Side-chain replacements in a nanobody modelled against an ankyrin repeat protein

The target is an ankyrin repeat domain-containing protein from Alphaproteobacteria.

Target sequence: MATTSSTASPQLPQAFIAAAKAGDTDTIRRMLDSGFTAINHVEPQTGFTALHYAAARNARGVLKLLLATGACDYSLRDRQGRTAARLAVEVADNPAAGRLLYDKLHAQHPQAEPTTGDEQGLRAAPQQRRR

Starting nanobody, numbered sequentially along the chain: EVQLVESGGGLVQTGDSLRLSCAASGSTYNLVLSAWFRQAPGKQRELVARVSVLGTITYADFAKVRFTISRDTAKQTVYLQMSSLRPEDTAVYYCAVGFDGRDYWGQGTQVTVSS

Predicted starting complex, target first:
């Protein structure tokens, strides 16, 4: 029996990654609304997901949409062992996004230990609980 | 993997209402693409309603007025509220979810609408 989900359009994970890399919020939204679900697809060459690109490039619109899915795995590391939270701080120089992504990581994985550099990339900020 | 259990189908009369439920189990999930499809005897399976990963709802034309899809993420359950049922709504109704690039389907629940 053939799958008739509205993912029938050829929505390749490579296109999702490319849209995130380009900061193309409209394409990300269209893909998500059309049934794309491979949100955590990993680009083999870099180990980046769309979330890594959104964080590293400070692509606020793409980041907002990815967060809204509730489906991101915040613990994924690129080939250099970096989470998206670390990229937001170290590459994008956006400590607020870094704190947000770090809090999401620990909410999602409360037993996870920080990697080397995670705390150093985040300023000593007041702890806030987000719902 | 994800397992889906549909419930709420049955035999009803024209004009009745019916609420279908689809519970997702097997893993912890926050949000997934969720849909209801139906297949009447001798016809191809067709979309009834879909909720995207962002929560955007799409209805087939025949469902726009009479059916409502909703989702309870705390219970990992998606619903289809069907009202003003007609004999042509008689079909097997299938729950489907999209997760991590894969589609998962329930076994279906029969809805039969008599005059």
């Amino acid at each position: 029996m053939a799958t008739t989900s509205s993912t029938a359009s050829p929505q390749l994970p490579q296109a999702f990654i490319a849209a995130a890399k380009a900061g193309d919020t409209d394409t990300i939204r269209r893909m998500l609304d059309s049934g794309f679900t491979a949100i955590n697809h990993v680009e083999p060459q870099t180990g980046f997901t769309a979330l890594h690109y959104a964080a590293a490039r400070n692509a606020r619109g793409v980041l907002k949409l990815l967060l809204a899915t509730g489906a991101c795995d915040y613990s994924l590391r690129d080939r250099q062992g970096r989470t998206a939270a670390r990229l937001a701080v170290e590459v994008a120089d956006n400590p607020a996004a870094g704190r947000l992504l770090y809090d999401k990581l620990h909410a999602q994985h409360p037993q996870a230990e920080p990697t080397t550099g995670d705390e150093q990339g985040l300023r000593a900020a007041p702890q806030q609980r987000r719902r | 993997e994800v397992q889906l259990v549909e419930s709420g189908g049955g035999l009803v009369q024209t004009g009745d209402s019916l609420r279908l439920s689809c519970a997702a189990s097997g893993s912890t999930y926050n949000l997934v693409l969720s849909a209801w499809f139906r297949q009447a005897p001798g016809k191809q399976r067709e979309l009834v309603a879909r909720v995207s990963v962002l929560g955007t709802i799409t209805y087939a034309d025949f469902a726009k007025v009479r059916f409502t899809i909703s989702r309870d993420t705390a219970k990992q359950t998606v619903y289809l509220q069907m009202s003003s049922l007609r004999p042509e709504d008689t079909a097997v109704y299938y729950c489907a979810v999209g997760f991590d690039g894969r589609d998962y389907w329930g076994q279906g629940t029969q809805v039969t609408v008599s005059s």

Nothing here rests on binding measurements; every structure and every effect is a computed prediction.

1. The first step changes the nanobody's asparagine 30 to glutamine, and the variant scores level with its parent, the best design so far. In CDR1, Asn30 only grazes the target's Gly70, and the longer amide adds an equally faint contact with Ala71. The replacement is not kept.

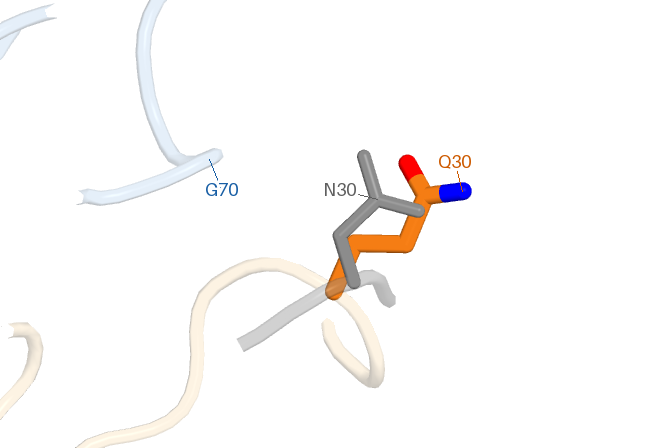
Asparagine 30 to glutamine beside target Gly70, with the old side chain in gray, the new one in orange and the target in blue. Here and below, any dashes link polar atoms that lie close in one sampled model; only those that persist from model to model count as bonds in the text.

2. Replacing phenylalanine 99 with leucine in CDR3 has a neutral predicted effect. Both hydrophobic side chains merely brush the target's Thr37, so the ring appears dispensable. The neighbouring Asp100 gains a hydrogen bond to the target's Asn40 without evident benefit, and the parent stands.

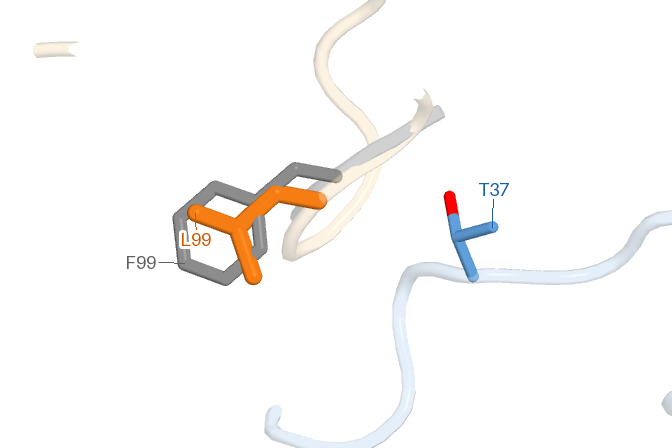
Phenylalanine 99 to leucine, with target Thr37.

3. Two CDR3 replacements, glycine 98 to leucine and aspartate 103 to tyrosine, are together predicted to impair binding severely. In the parent, Gly98 lies at the edge of contact with the target's Thr37, and Asp103 packs against its Thr3. The variant cannot be placed reliably on the target and is discarded. Added bulk may be responsible, but this step cannot separate the two changes.

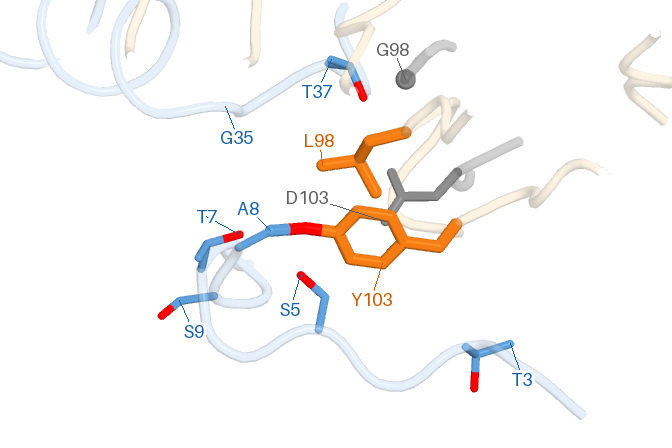
Glycine 98 to leucine and aspartate 103 to tyrosine, with target residues including Thr3, Thr7 and Thr37.

4. With serine 52 to glycine and valine 53 to tyrosine, both in CDR2, the modelled interface deteriorates. Ser52 packs on the target's Asp33 and hydrogen-bonds to it, whereas glycine makes no lasting contact. Tyr53 reaches beyond valine's partner, Thr69, to the target's Leu32, Thr37, Ile39 and Ala71. Elsewhere, the nanobody's Tyr29 gains packing on Gln108 and its Leu33 loses Thr37. The missing hydroxyl or the intruding ring could each be at fault, and neither replacement is retained.

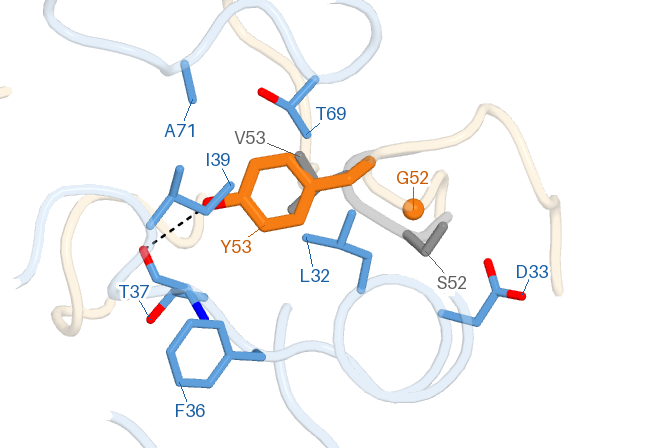
Serine 52 to glycine and valine 53 to tyrosine, with target residues including Leu32, Asp33, Ile39 and Thr69.

5. Changing glycine 98 to histidine alone gives a design that scores far below the parent. The faint contact with the target's Thr37 gives way to a complex with no dependable binding orientation. Since leucine here accompanied the same result, the position probably lacks room for a large side chain or needs a backbone conformation that glycine allows. Gly98 stays.

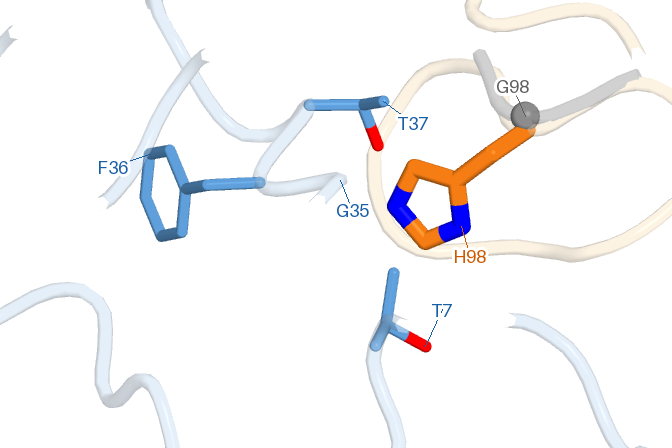
Glycine 98 to histidine, laid onto the parent's pose near target Thr7, Gly35, Phe36 and Thr37.

6. For arginine 102 to asparagine in CDR3, the predicted effect is negligible. Each residue has only marginal contact with the target's Thr37, suggesting that the positive charge contributes little. The parent is unchanged.

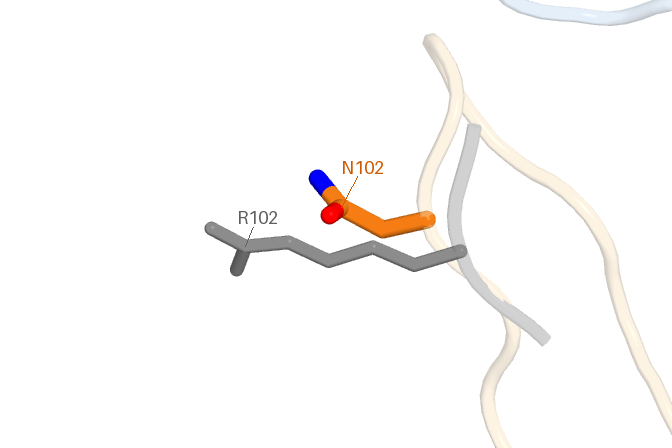
Arginine 102 to asparagine, with no target residue near enough to be drawn.

7. The replacement of phenylalanine 99 with threonine scores about the same as the parent. The nanobody shifts on the target, yet the small polar side chain skims Thr37 just as the ring does. Position 99 seems tolerant of both size and polarity, and threonine is not adopted.

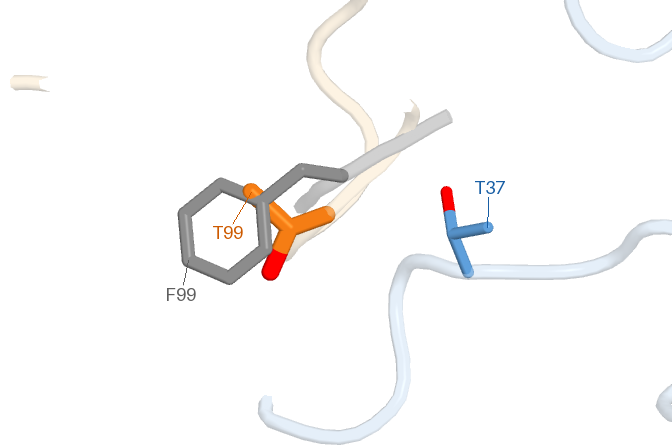
Phenylalanine 99 to threonine, with target Thr37.

8. Changing leucine 33 to serine in CDR1 is predicted to leave binding essentially unaltered. Leucine packs on the target's Gly35 and Thr37, while serine retains only a slight touch on Thr37. That packing apparently counts for little in this parent, which keeps its leucine.

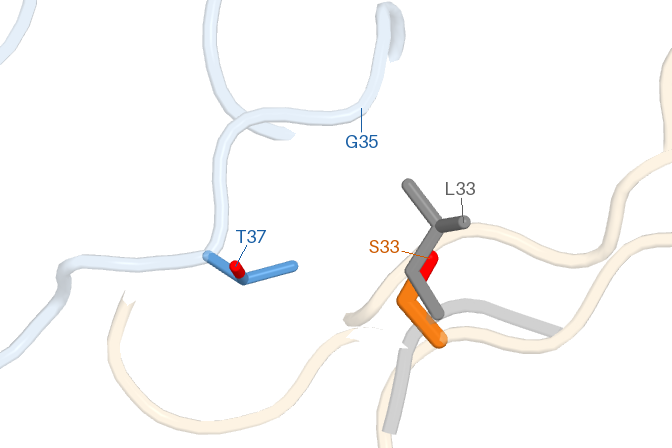
Leucine 33 to serine, with target Gly35 and Thr37.

9. When arginine 50 is changed to leucine in CDR2, the modelled interface holds steady. Although arginine could in principle form a salt bridge with the target's Asp33, it scarcely reaches that residue, and leucine does no more. Arg50 remains.

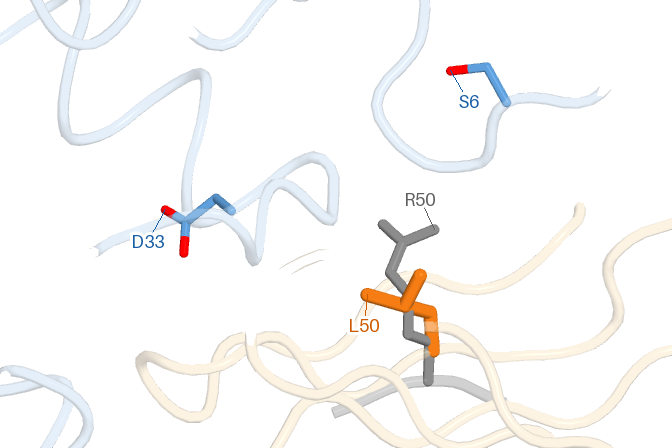
Arginine 50 to leucine, with target Ser6 and Asp33.

10. Combining serine 34 to methionine in CDR1 with phenylalanine 99 to leucine is predicted to improve binding. Neither residue at 34 has a persistent target contact, and Leu99 still only grazes Thr37. The pose shifts, however: the nanobody's Asn30 now hydrogen-bonds to the backbone of the target's Thr69, packs on Gly70 and forms a backbone-to-backbone bond with it, while Ser52 loses its hydrogen bond to Asp33. Because Leu99 alone is neutral in step 2, methionine is the likely cause, perhaps by filling space within the nanobody and repositioning CDR1. Both replacements pass into the new parent.

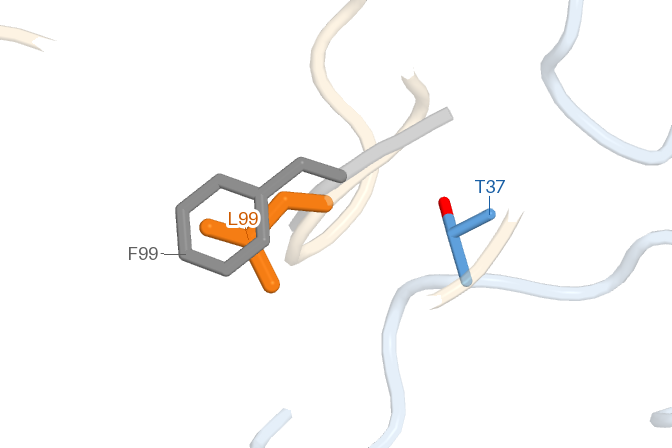
Phenylalanine 99 to leucine, one of this step's two replacements, with target Thr37.

11. Taken together, tyrosine 29 to phenylalanine in CDR1 and leucine 99 to phenylalanine score on a par with the parent. Tyr29 packs on the target's Ala71, Asp73 and Gln108 and hydrogen-bonds to Asp73. Phenylalanine keeps the packing on Asp73 and Gln108 but loses the bond and the Ala71 contact. Phe99 lightly touches Thr37 and Ala71, and the nanobody's Asp100 no longer bonds to Asn40. The hydroxyl at 29 thus seems inessential, and the parent is retained.

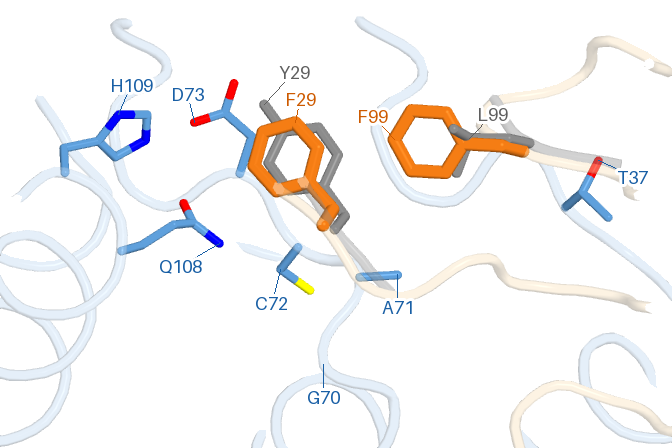
Tyrosine 29 to phenylalanine and leucine 99 to phenylalanine, with target residues including Thr37, Ala71, Asp73 and Gln108.

12. The predicted effect of aspartate 100 to asparagine in CDR3 is neutral. Both residues pair their backbone with that of the target's Thr37, and both pack on and hydrogen-bond to Asn40. An amide of similar shape can serve the same partner, so the charge appears unnecessary. Asp100 is left in place.

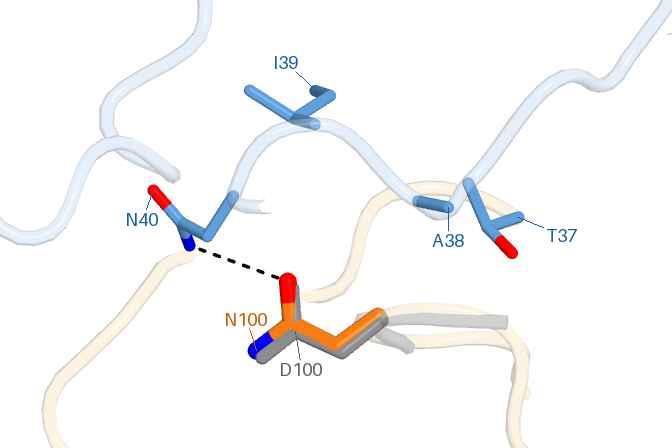
Aspartate 100 to asparagine, with target Thr37, Ala38, Ile39 and Asn40.

13. With leucine 54 to tryptophan in CDR2 and glycine 101 to isoleucine in CDR3, the predicted effect is strongly negative. In the parent, Leu54 rests on the target's helical Leu32 and Leu65, and the Gly101 backbone hydrogen-bonds to Thr37. The variant yields no trustworthy pose and is dropped. Tryptophan might overfill the hydrophobic patch, or branched isoleucine might distort the loop; either could suffice.

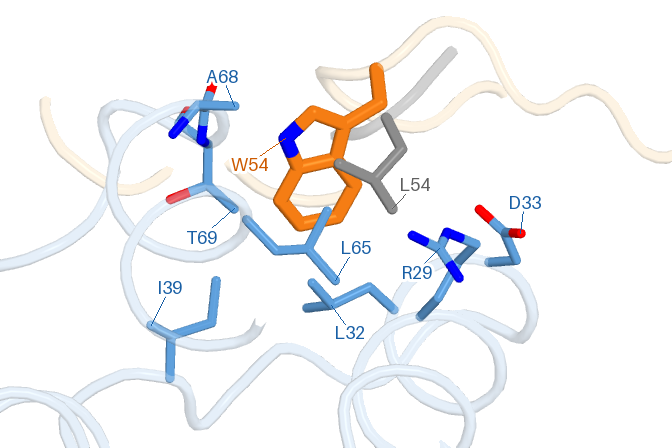
Leucine 54 to tryptophan, laid onto the parent's pose among target residues including Leu32, Leu65 and Thr69.

14. Changing leucine 31 to phenylalanine in CDR1 produces a design that scores above the parent. Neither side chain engages the target steadily, and the only new contact is between framework Phe37 and the target's Thr4. The contacts do not explain the gain, though the ring may support the shape of CDR1. Phe31 is carried forward.

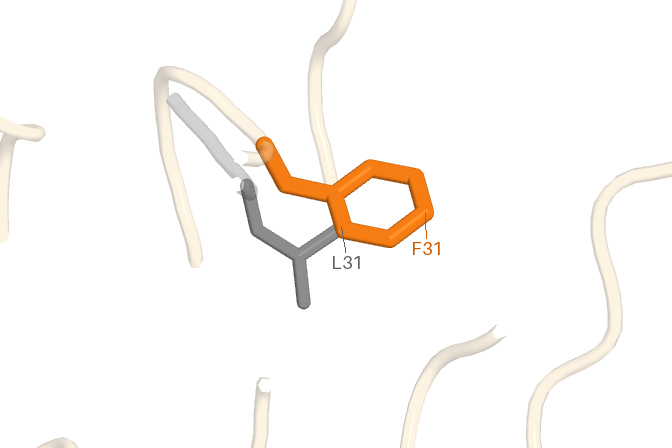
Leucine 31 to phenylalanine, with no target residue close enough to appear.

15. The pair asparagine 30 to valine and leucine 99 to threonine is predicted to impair binding. Valine keeps the backbone bond and packing with the target's Gly70, but loses the packing on Ala71 and the hydrogen bond to the Thr69 backbone, which its nonpolar side chain cannot make. Thr99 stays marginal at Thr37, and framework Phe37 gains contact with the target's Thr7. As threonine is tolerated in an earlier parent, losing the amide is the more plausible cause. Neither change is kept.

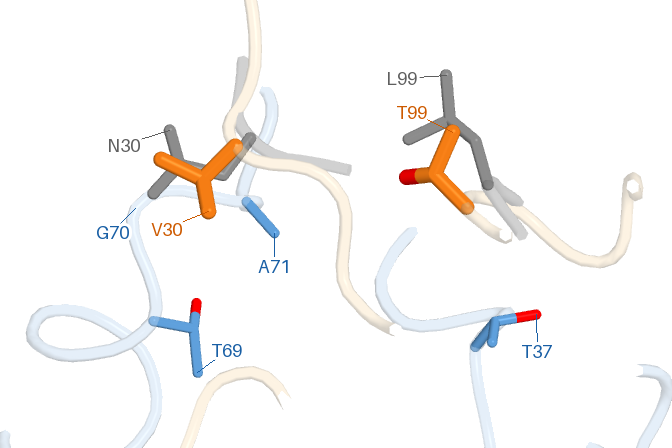
Asparagine 30 to valine and leucine 99 to threonine, with target Thr37, Thr69, Gly70 and Ala71.

16. On replacing valine 32 with histidine in CDR1, the modelled interface improves. Histidine preserves valine's packing on the target's Thr37 and Ile39 and adds hydrogen bonds to the backbones of Thr37 and Ala71. With a nitrogen on each side, its ring seems well suited to bridging these two loops. The nanobody's Ser52 also gains packing on Asp33, and Val53 on Leu32 and Ile39, although Gly101 loses a hydrogen bond to Thr37. This design becomes the parent.

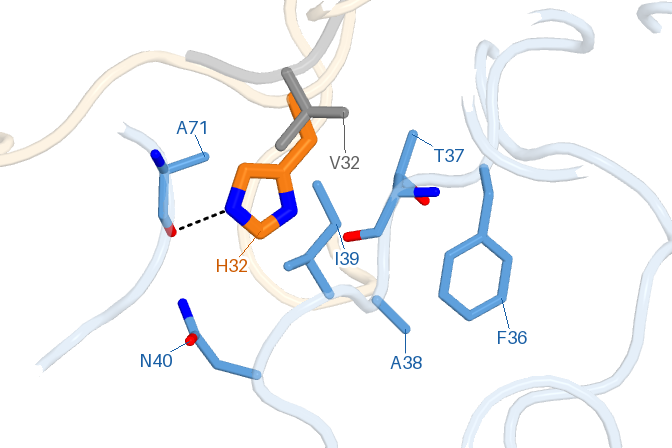
Valine 32 to histidine, with target residues including Thr37, Ile39 and Ala71.

17. Changing tyrosine 29 to leucine is predicted to impair binding greatly. Tyr29 packs on the target's Ala71, Cys72 and Asp73, whereas leucine holds no stable contact. The adjacent Asn30 also loses its hydrogen bonds to Thr69 and Gly70 and its packing on Gly70. New packing of Phe31 on Gly70 and a restored Gly101 bond to Thr37 do not compensate. Given that phenylalanine is tolerated in step 11, an aromatic ring probably anchors this part of CDR1. Tyrosine is kept.

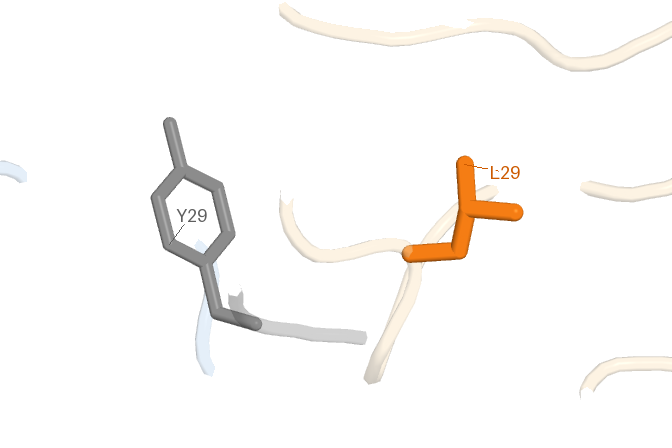
Tyrosine 29 to leucine, with the parent laid onto the new pose and no target residue within drawing range.

The best design is that of step 16, which carries Phe31, His32, Met34 and Leu99. It scores far above the starting nanobody, and its interface is modelled with confidence.

Final sequence: EVQLVESGGGLVQTGDSLRLSCAASGSTYNFHLMAWFRQAPGKQRELVARVSVLGTITYADFAKVRFTISRDTAKQTVYLQMSSLRPEDTAVYYCAVGLDGRDYWGQGTQVTVSS

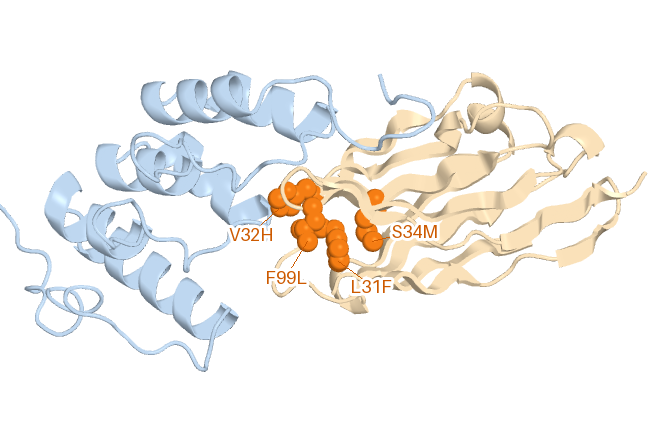
The final complex, with the target in pale blue, the nanobody in pale orange and the side chains that differ from the start as orange spheres.

Against this target, the predictions favor a CDR1 that grips the loops around Thr37 and Gly70. This calls for an aromatic ring at nanobody position 29, an asparagine at 30 bonding to the target backbone, and a histidine at 32 that both packs and hydrogen-bonds. Phe31 and Met34 appear to help indirectly.

In the favored model, CDR2 lays the aliphatic Val53 and Leu54 on the patch formed by the target's Leu32, Ile39, Leu65 and Thr69, while the small polar Ser52 and Thr56 meet Asp33. In CDR3, the backbones of residues 100 and 101 pair with the backbone of Thr37, and either aspartate or asparagine at 100 suits Asn40. Asp103 and framework Phe37 and Trp105 meet the target's Ser5 to Thr7 stretch. Nanobody positions 33, 50, 99 and 102 tolerate the replacements tried.

The predictions argue against a bulky residue at 98, leucine at 29 and, less certainly, valine at 30. They also disfavor Gly52 with Tyr53, and Trp54 with Ile101, although these are assessed only as pairs.